Engineer: What is the target?

Analyst: A DUF2949 domain-containing protein from Acaryochloris, or possibly one domain of it. The site is largely helical and hydrophobic, with an adjoining loop.

Engineer: Here is the target sequence: MSSPSQQQLIHYLQSDLGVSEKAIDLAVRLQQPLQGPIHILLWQYGLIDIVQLGKAIEWWVNEREDVTSRG

And the starting nanobody: QVQLQESGGGSVQAGGSLTLSCAASGYTSGNIFSGWFRQAPGKENEGVAAISTTIGHITYADSVKGRFTISRDNAKDTVYLRMNSLKPEDTAIYYCASVYYDDGYGDWFYYWGQGTQVTVSS

Modelled complex:
């Protein structure tokens, strides 16, 4: 149910996908709820491409807290 | 909760066309993003096409530009992928994914469909 923390997502974006600190800082400053999580916002501004977006989405889904599968 | 259901997959010969649909059901207000992703055996997940519901921004993977078109019917909460000039390299399971903002939780939620197989033979 709950999403990963934004800091975990930011770490993944920087460490695994090579997204610059400048791009992250810009997206964080502009973020609003209806613009979406930071990786969607980065994609909307052209700061990551669709390949990077797909990886970030897969990471997000795999990293979220367990919704059912483990006790 | 939102459930996504893909349809429209199947087998076609190279050069053929298919249109995939991804219909959302359940509590579907607050859509922000929809996209199509694919995974071929032994390969990583690849983003194919994406659309922002809020601003209408659209992008495509370079490998499908000019051949695939993403669109969204907001009234039906359904996203489509029209695939023309299909190649054997397009063979994969195609998944739709969407992001919704739930104002009650104050958070974003991702949903995936179960996937639909597209097979393109030469």
């Amino acid at each position: 149910m709950s999403s990963p923390s934004q800091q975990q997502l930011i770490h993944y974006l920087q460490s695994d996908l090579g997204v610059s600190e400048k791009a992250i800082d810009l997206a964080v400053r502009l973020q609003q709820p209806l613009q979406g999580p930071i990786h969607i916002l980065l994609w909307q501004y052209g700061l990551i491409d669709i390949v990077q977006l797909g990886k970030a989405i897969e990471w997000w889904v795999n990293e979220r807290e367990d919704v059912t599968s483990r006790g | 909760q939102v459930q996504l259901q893909e349809s429209g997959g199947g087998s076609v010969q190279a050069g053929g066309s298919l249109t995939l649909s991804c219909a959302a059901s359940g509590y579907t207000s607050g859509n922000i993003f929809s996209g199509w992703f694919r995974q071929a055996p032994g390969k990583e997940n690849e983003g194919v096409a994406a659309i922002s519901t809020t601003i209408g921004h659209i992008t495509y993977a370079d490998s499908v530009k000019g051949r695939f078109t993403i669109s969204r019917d907001n009234a039906k909460d359904t996203v489509y992928l029209r695939m023309n000039s299909l190649k054997p390299e397009d063979t994969a399971i195609y998944y739709c994914a969407s992001v919704y903002y739930d104002d009650g939780y104050g958070d974003w939620f991702y949903y995936w469909g179960q996937g639909t197989q597209v097979t393109v033979s030469s």

Analyst: Numbering runs sequentially along each chain, without an antibody scheme. The target's loop spans P33 to P37, and the helical surface runs from H39 to T68. All structures and binding effects here are computed, not measured.

Engineer: What does T54→I/Y105→L do to the binder's affinity?

Analyst: Predicted affinity holds steady, so the starting design remains the incumbent. In CDR2, T54 grazes the target's L34 and Q44, and isoleucine grazes only L34. Position 105, in CDR3, makes no lasting contact either way.

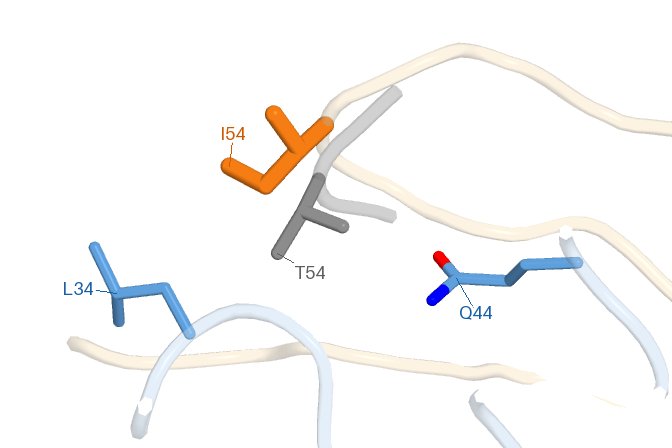
T54→I beside target L34 and Q44, with the old side chain gray, the new one orange and target residues blue. Each close-up shows one of several predicted models, with close polar atoms joined by dashes; some don't hold up in repeat predictions, and the text doesn't count them.

Engineer: What happens if we go with D107→N?

Analyst: Modelled binding is roughly unchanged, and D107 stays. This CDR3 aspartate only brushes the target's S3, and asparagine finds no stable partner.

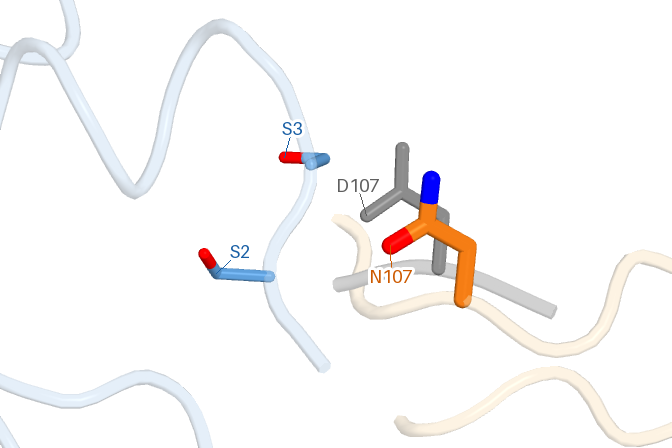
D107→N with target S2 and S3.

Engineer: Is Y105→H/D107→Y favourable?

Analyst: It is predicted to be neutral, and we keep neither. Neither new ring settles on the target. The binder's Y110 picks up target P37, without evident benefit.

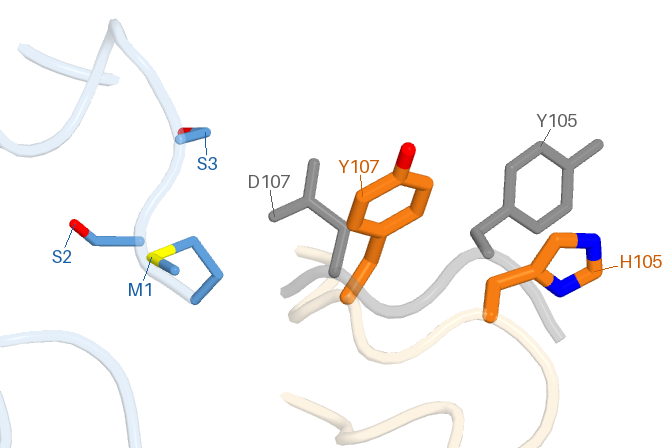
Y105→H/D107→Y with target M1, S2 and S3.

Engineer: Quick check on Y110→F: gain, loss or wash?

Analyst: A predicted loss, so tyrosine stays. In CDR3, Y110 lies against the target's H39, I57, W60 and V61 and hydrogen-bonds to H39. Phenylalanine keeps the hydrophobic partners but loses H39, suggesting that the hydroxyl helps seat the ring. The binder's I32 also leaves the target loop, though W108 and F109 gain contacts.

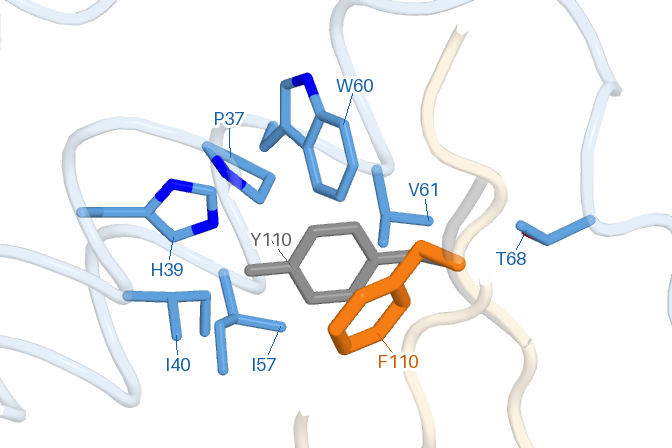
Y110→F with target H39, I57, W60 and V61.

Engineer: Would the S52→H mutant be preferred over the incumbent?

Analyst: No, neither is predicted to bind better, so serine stays. In CDR2, S52 rests against the target's W43 and Q44 and hydrogen-bonds to Q44. Histidine is larger but reproduces all of that.

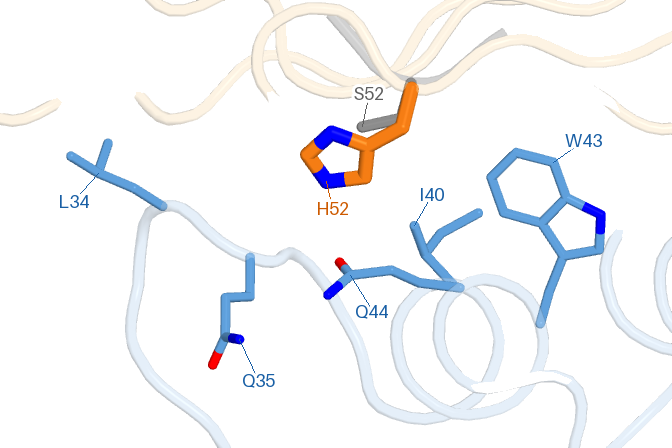
S52→H with target W43 and Q44.

Engineer: Estimate whether I32→P improves, impairs or maintains binding.

Analyst: It likely improves it, and becomes the incumbent. In CDR1, I32 touches the target's L34 and G36. Proline sits instead against Q35 and I40, with a backbone hydrogen bond to Q44. Its ring restricts the backbone, which may hold CDR1 in a suitable shape. CDR3 shifts too: W108 gains target L34 and F109 gains R64, while contacts with target P33 and V99's packing on P37 go.

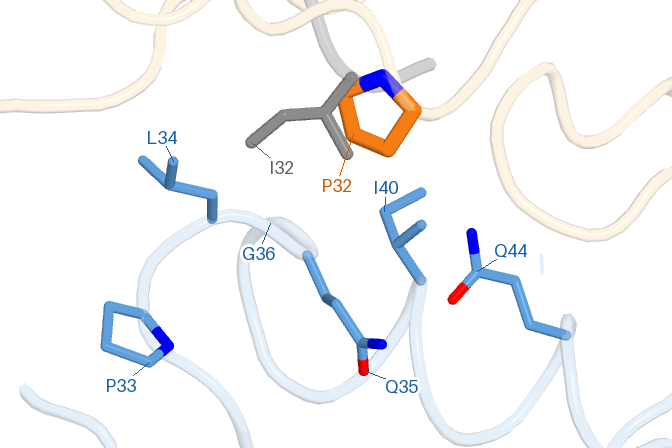
I32→P with target L34, Q35, G36, I40 and Q44.

Engineer: What does F33→W do to affinity?

Analyst: It lowers predicted affinity, so we drop it. Both rings at this CDR1 position contact the target's I40, W43, L53 and I57, but the binder's P32 loses I40. The bulkier indole may displace its neighbour without reaching anything new.

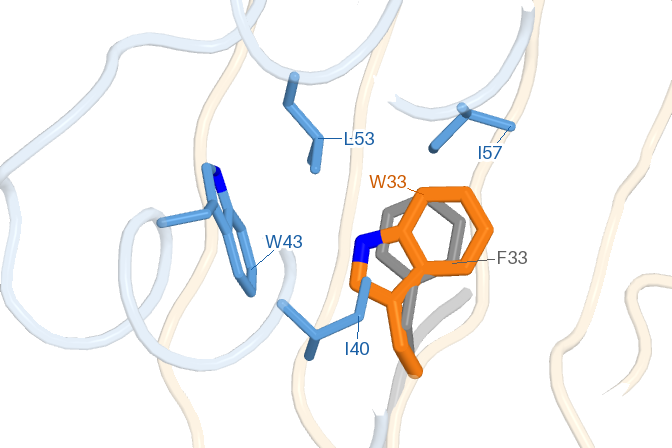
F33→W with target I40, W43, L53 and I57.

Engineer: And if we go with S52→F?

Analyst: Predicted binding gets much weaker, and serine stays. No reliable bound arrangement emerges, so contacts can't explain it. Phenylalanine cannot make serine's side-chain hydrogen bond to target Q44, and may crowd the site.

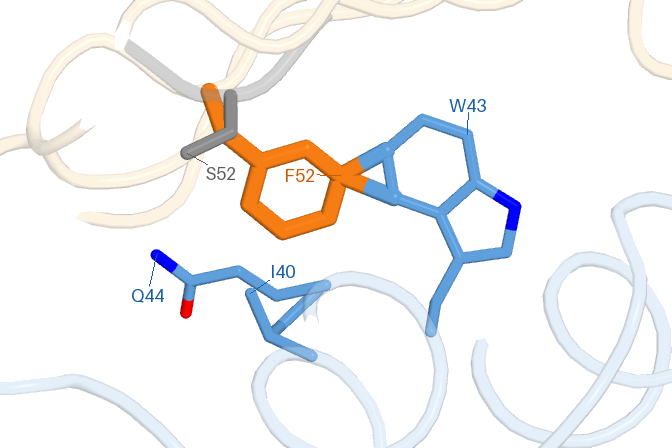
S52→F with target I40, W43 and Q44.

Engineer: Is P32→H a favourable change?

Analyst: No, it is predicted to be unfavourable, and proline stays. Histidine hydrogen-bonds to the backbone of target L34 but gives up proline's contacts with Q35, I40 and Q44. The binder's D107 and F109 also lose partners. A new bond from framework N45 to target E58 apparently fails to compensate.

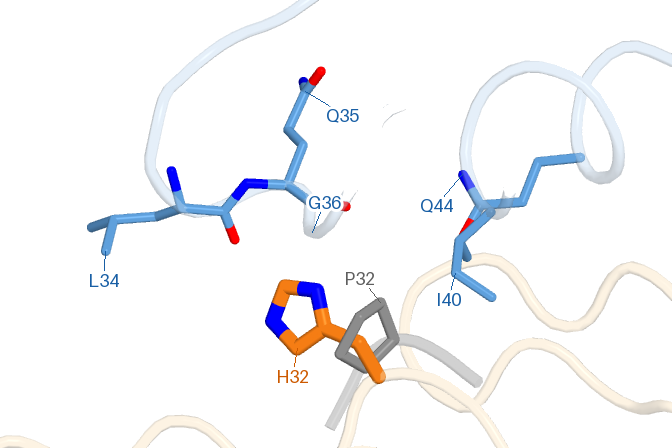
P32→H with target L34, Q35, I40 and Q44.

Engineer: Y111→F: gain, loss or wash?

Analyst: A computed wash, so the incumbent stands. Y111, at the end of CDR3, only skims the target's R70, and phenylalanine has no persistent contact. Unlike its neighbour's, this hydroxyl seems dispensable.

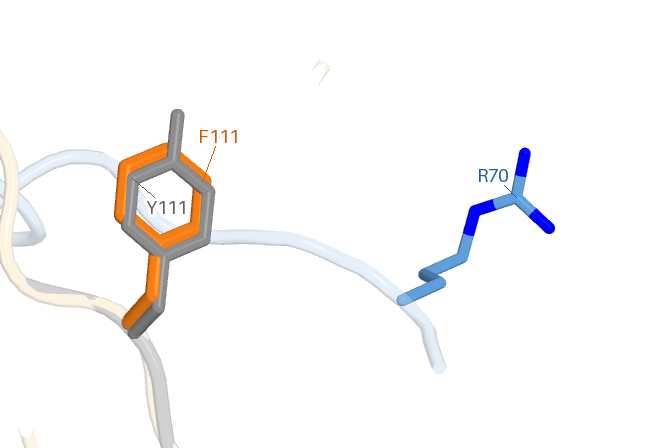
Y111→F with target R70.

Engineer: Would S52→T be preferred over the incumbent?

Analyst: No, the incumbent is predicted to bind far better. Threonine still touches target W43 and Q44 but loses the hydrogen bond to Q44. Other incumbent bonds go too, from T54 to target Q44 and from H57 to the target's W43 backbone, and P32 loses I40. Since histidine was tolerated, albeit before P32 arrived, size alone is a poor explanation. Branching next to the backbone may disturb CDR2's geometry.

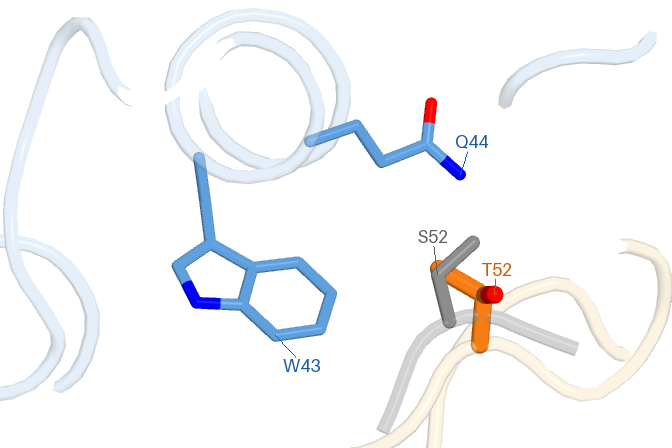
S52→T with target W43 and Q44.

Engineer: Estimate the effect of S52→R/T54→E.

Analyst: It likely impairs binding severely, and we keep neither. Arginine retains the bond to target Q44, adds one to the Q35 backbone and lies against I40 and W43. But glutamate loses T54's bond to Q44, and the binder's P32 comes away from Q35 and I40. Arginine may intrude on CDR1's space, though we can't assign blame to either mutation alone.

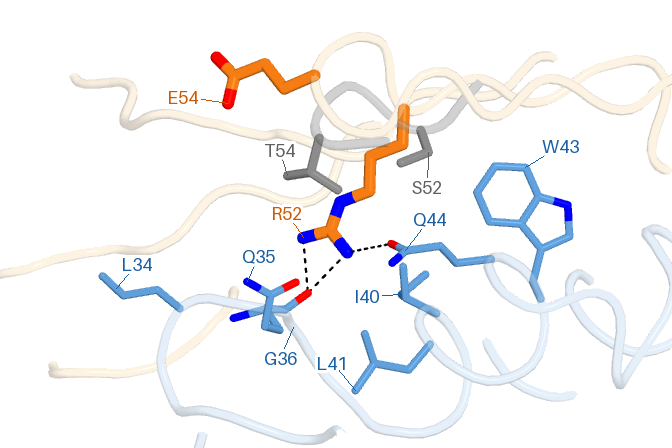
S52→R/T54→E with target Q35, I40, W43 and Q44.

Engineer: What does W108→S do to affinity?

Analyst: It lowers predicted affinity sharply, so tryptophan stays. In CDR3, W108 covers the target loop at L34, G36 and P37. With serine, the complex has no dependable placement. Presumably so small a side chain cannot replace that broad, flat surface.

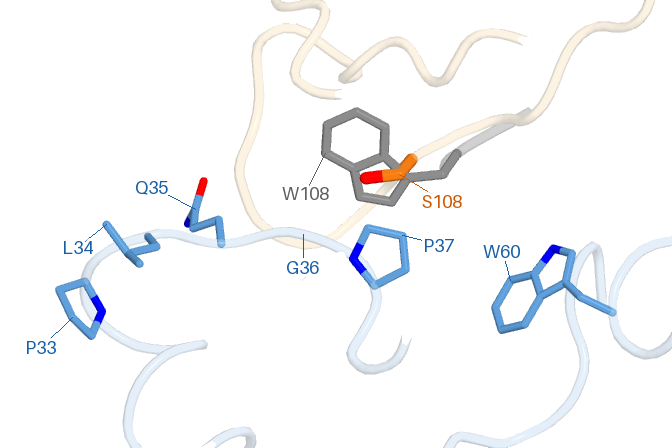
W108→S with target L34, G36 and P37.

Engineer: What happens with Y105→P?

Analyst: Modelled binding stays about the same, and Y105 remains. Neither residue holds on to the target here, and the loop seems to tolerate proline's constraint.

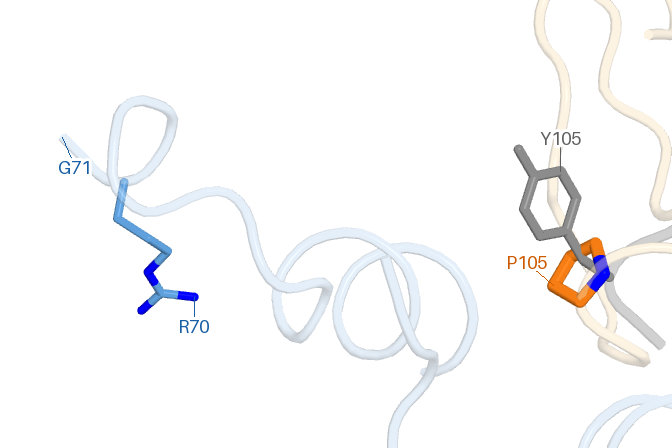
Y105→P with target R70 and G71.

Engineer: Is Y110→D favourable?

Analyst: No, it is predicted to be strongly unfavourable, and we discard it. Aspartate keeps the hydrogen bond to target H39 and touches I57 and W60, but loses packing against H39 and V61. It also puts a charge on a hydrophobic patch. Gains by the binder's F37 and V99 don't rescue it. Together with the phenylalanine mutant, this suggests the position needs both ring and hydroxyl.

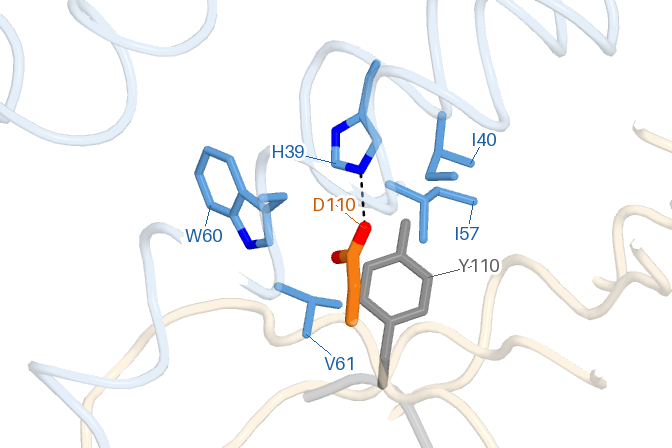
Y110→D with target H39, I57, W60 and V61.

Engineer: F109→R: gain, loss or wash?

Analyst: A predicted gain, and the new incumbent. This CDR3 residue moves from the target's R64 to E65. A positive side chain plausibly suits that acidic neighbour, although the modelled contact is packing rather than a salt bridge. The binder's Y105 now hydrogen-bonds to the target's R64 backbone and touches T68, while D107 trades S3 for W60. The benefit may come from this wider resettling of CDR3.

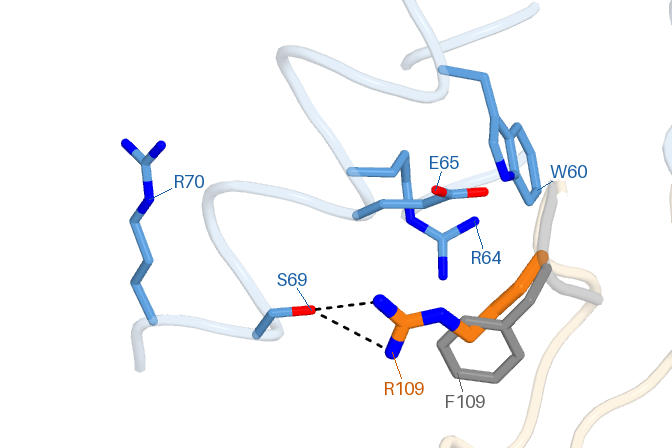
F109→R with target W60, R64 and E65.

Engineer: Would F33→Y/V99→L be preferred over the incumbent?

Analyst: Yes, it is predicted to bind better, and both carry forward. Tyrosine keeps phenylalanine's contacts with target I40, W43, L53 and I57. In CDR3, V99 hardly reaches target P37, whereas the longer leucine packs against P37 and I40. Framework F37 also gains target G54. Fuller hydrophobic packing is a plausible reason, but neither mutation is tested alone.

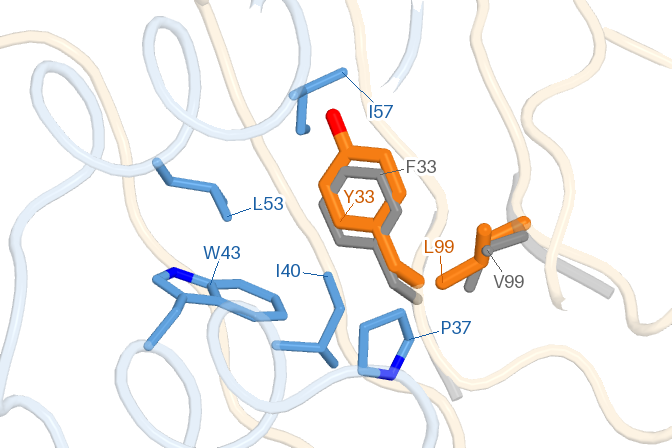
F33→Y/V99→L with target P37, I40, W43, L53 and I57.

Engineer: Estimate the effect of W108→Q/R109→L.

Analyst: It likely impairs binding greatly, so the incumbent stands. Glutamine keeps target G36 and P37 but loses L34, and its backbone bonds to S3 instead of W60. Leucine trades target E65 for R64. The binder's Y105, D107 and Y110 also lose contacts along that helix. CDR3 appears to lose its seating, though the two mutations' shares can't be separated.

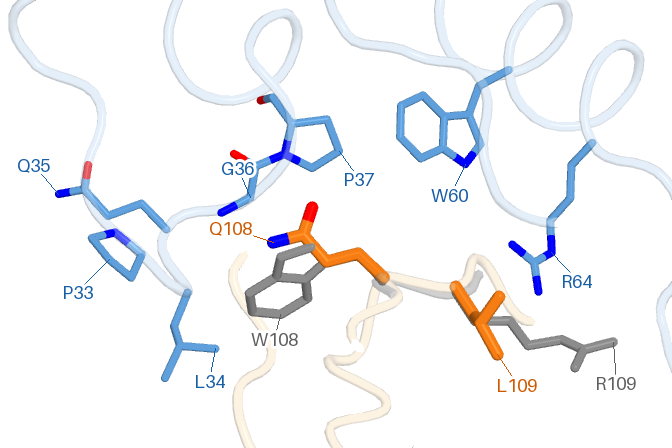
W108→Q/R109→L with target L34, G36, P37, W60 and R64.

Engineer: Which design is best overall?

Analyst: The one carrying I32→P/F33→Y/V99→L/F109→R. It is predicted to bind far better than the start, with a confidently modelled interface.

Its sequence is: QVQLQESGGGSVQAGGSLTLSCAASGYTSGNPYSGWFRQAPGKENEGVAAISTTIGHITYADSVKGRFTISRDNAKDTVYLRMNSLKPEDTAIYYCASLYYDDGYGDWRYYWGQGTQVTVSS

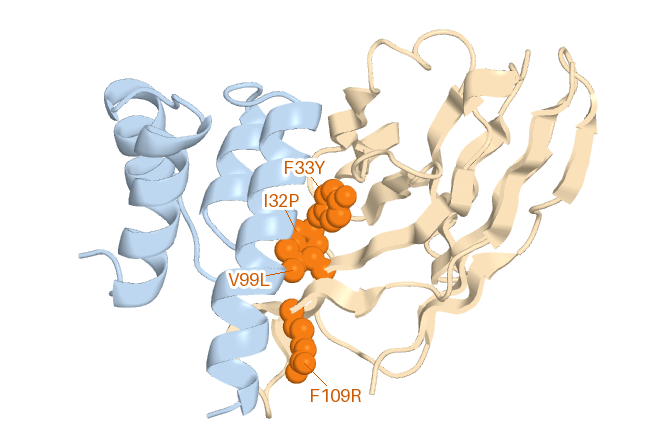
The final complex, with the target pale blue, the binder pale orange and side chains that differ from the start as orange spheres.

Engineer: So what does this target want from a binder?

Analyst: The predictions favour hydrophobic coverage with well-placed hydrogen bonds. On the binder, that means tyrosine at 33 against target I40, W43, L53 and I57, paired with leucine at 99 against P37 and I40. W108 covers the target loop, and Y110 supplies a ring for I57, W60 and V61 and a hydroxyl for H39. Framework F37 and W112 also meet I57.

Around that core, they favour proline at 32 beside target Q35, arginine at 109 beside E65, and serine at 52 within CDR2's hydrogen-bond network around W43 and Q44. The binder's 111 looks permissive. So do 54, 105 and 107 in earlier designs, but they end up engaged, with D107 forming a salt bridge to target R64, so that freedom may not persist.

The predictions argue against histidine at 32, tryptophan at 33, threonine or phenylalanine at 52, and the S52→R/T54→E pair. They also disfavour shrinking W108 or stripping Y110 of either its ring or its hydroxyl.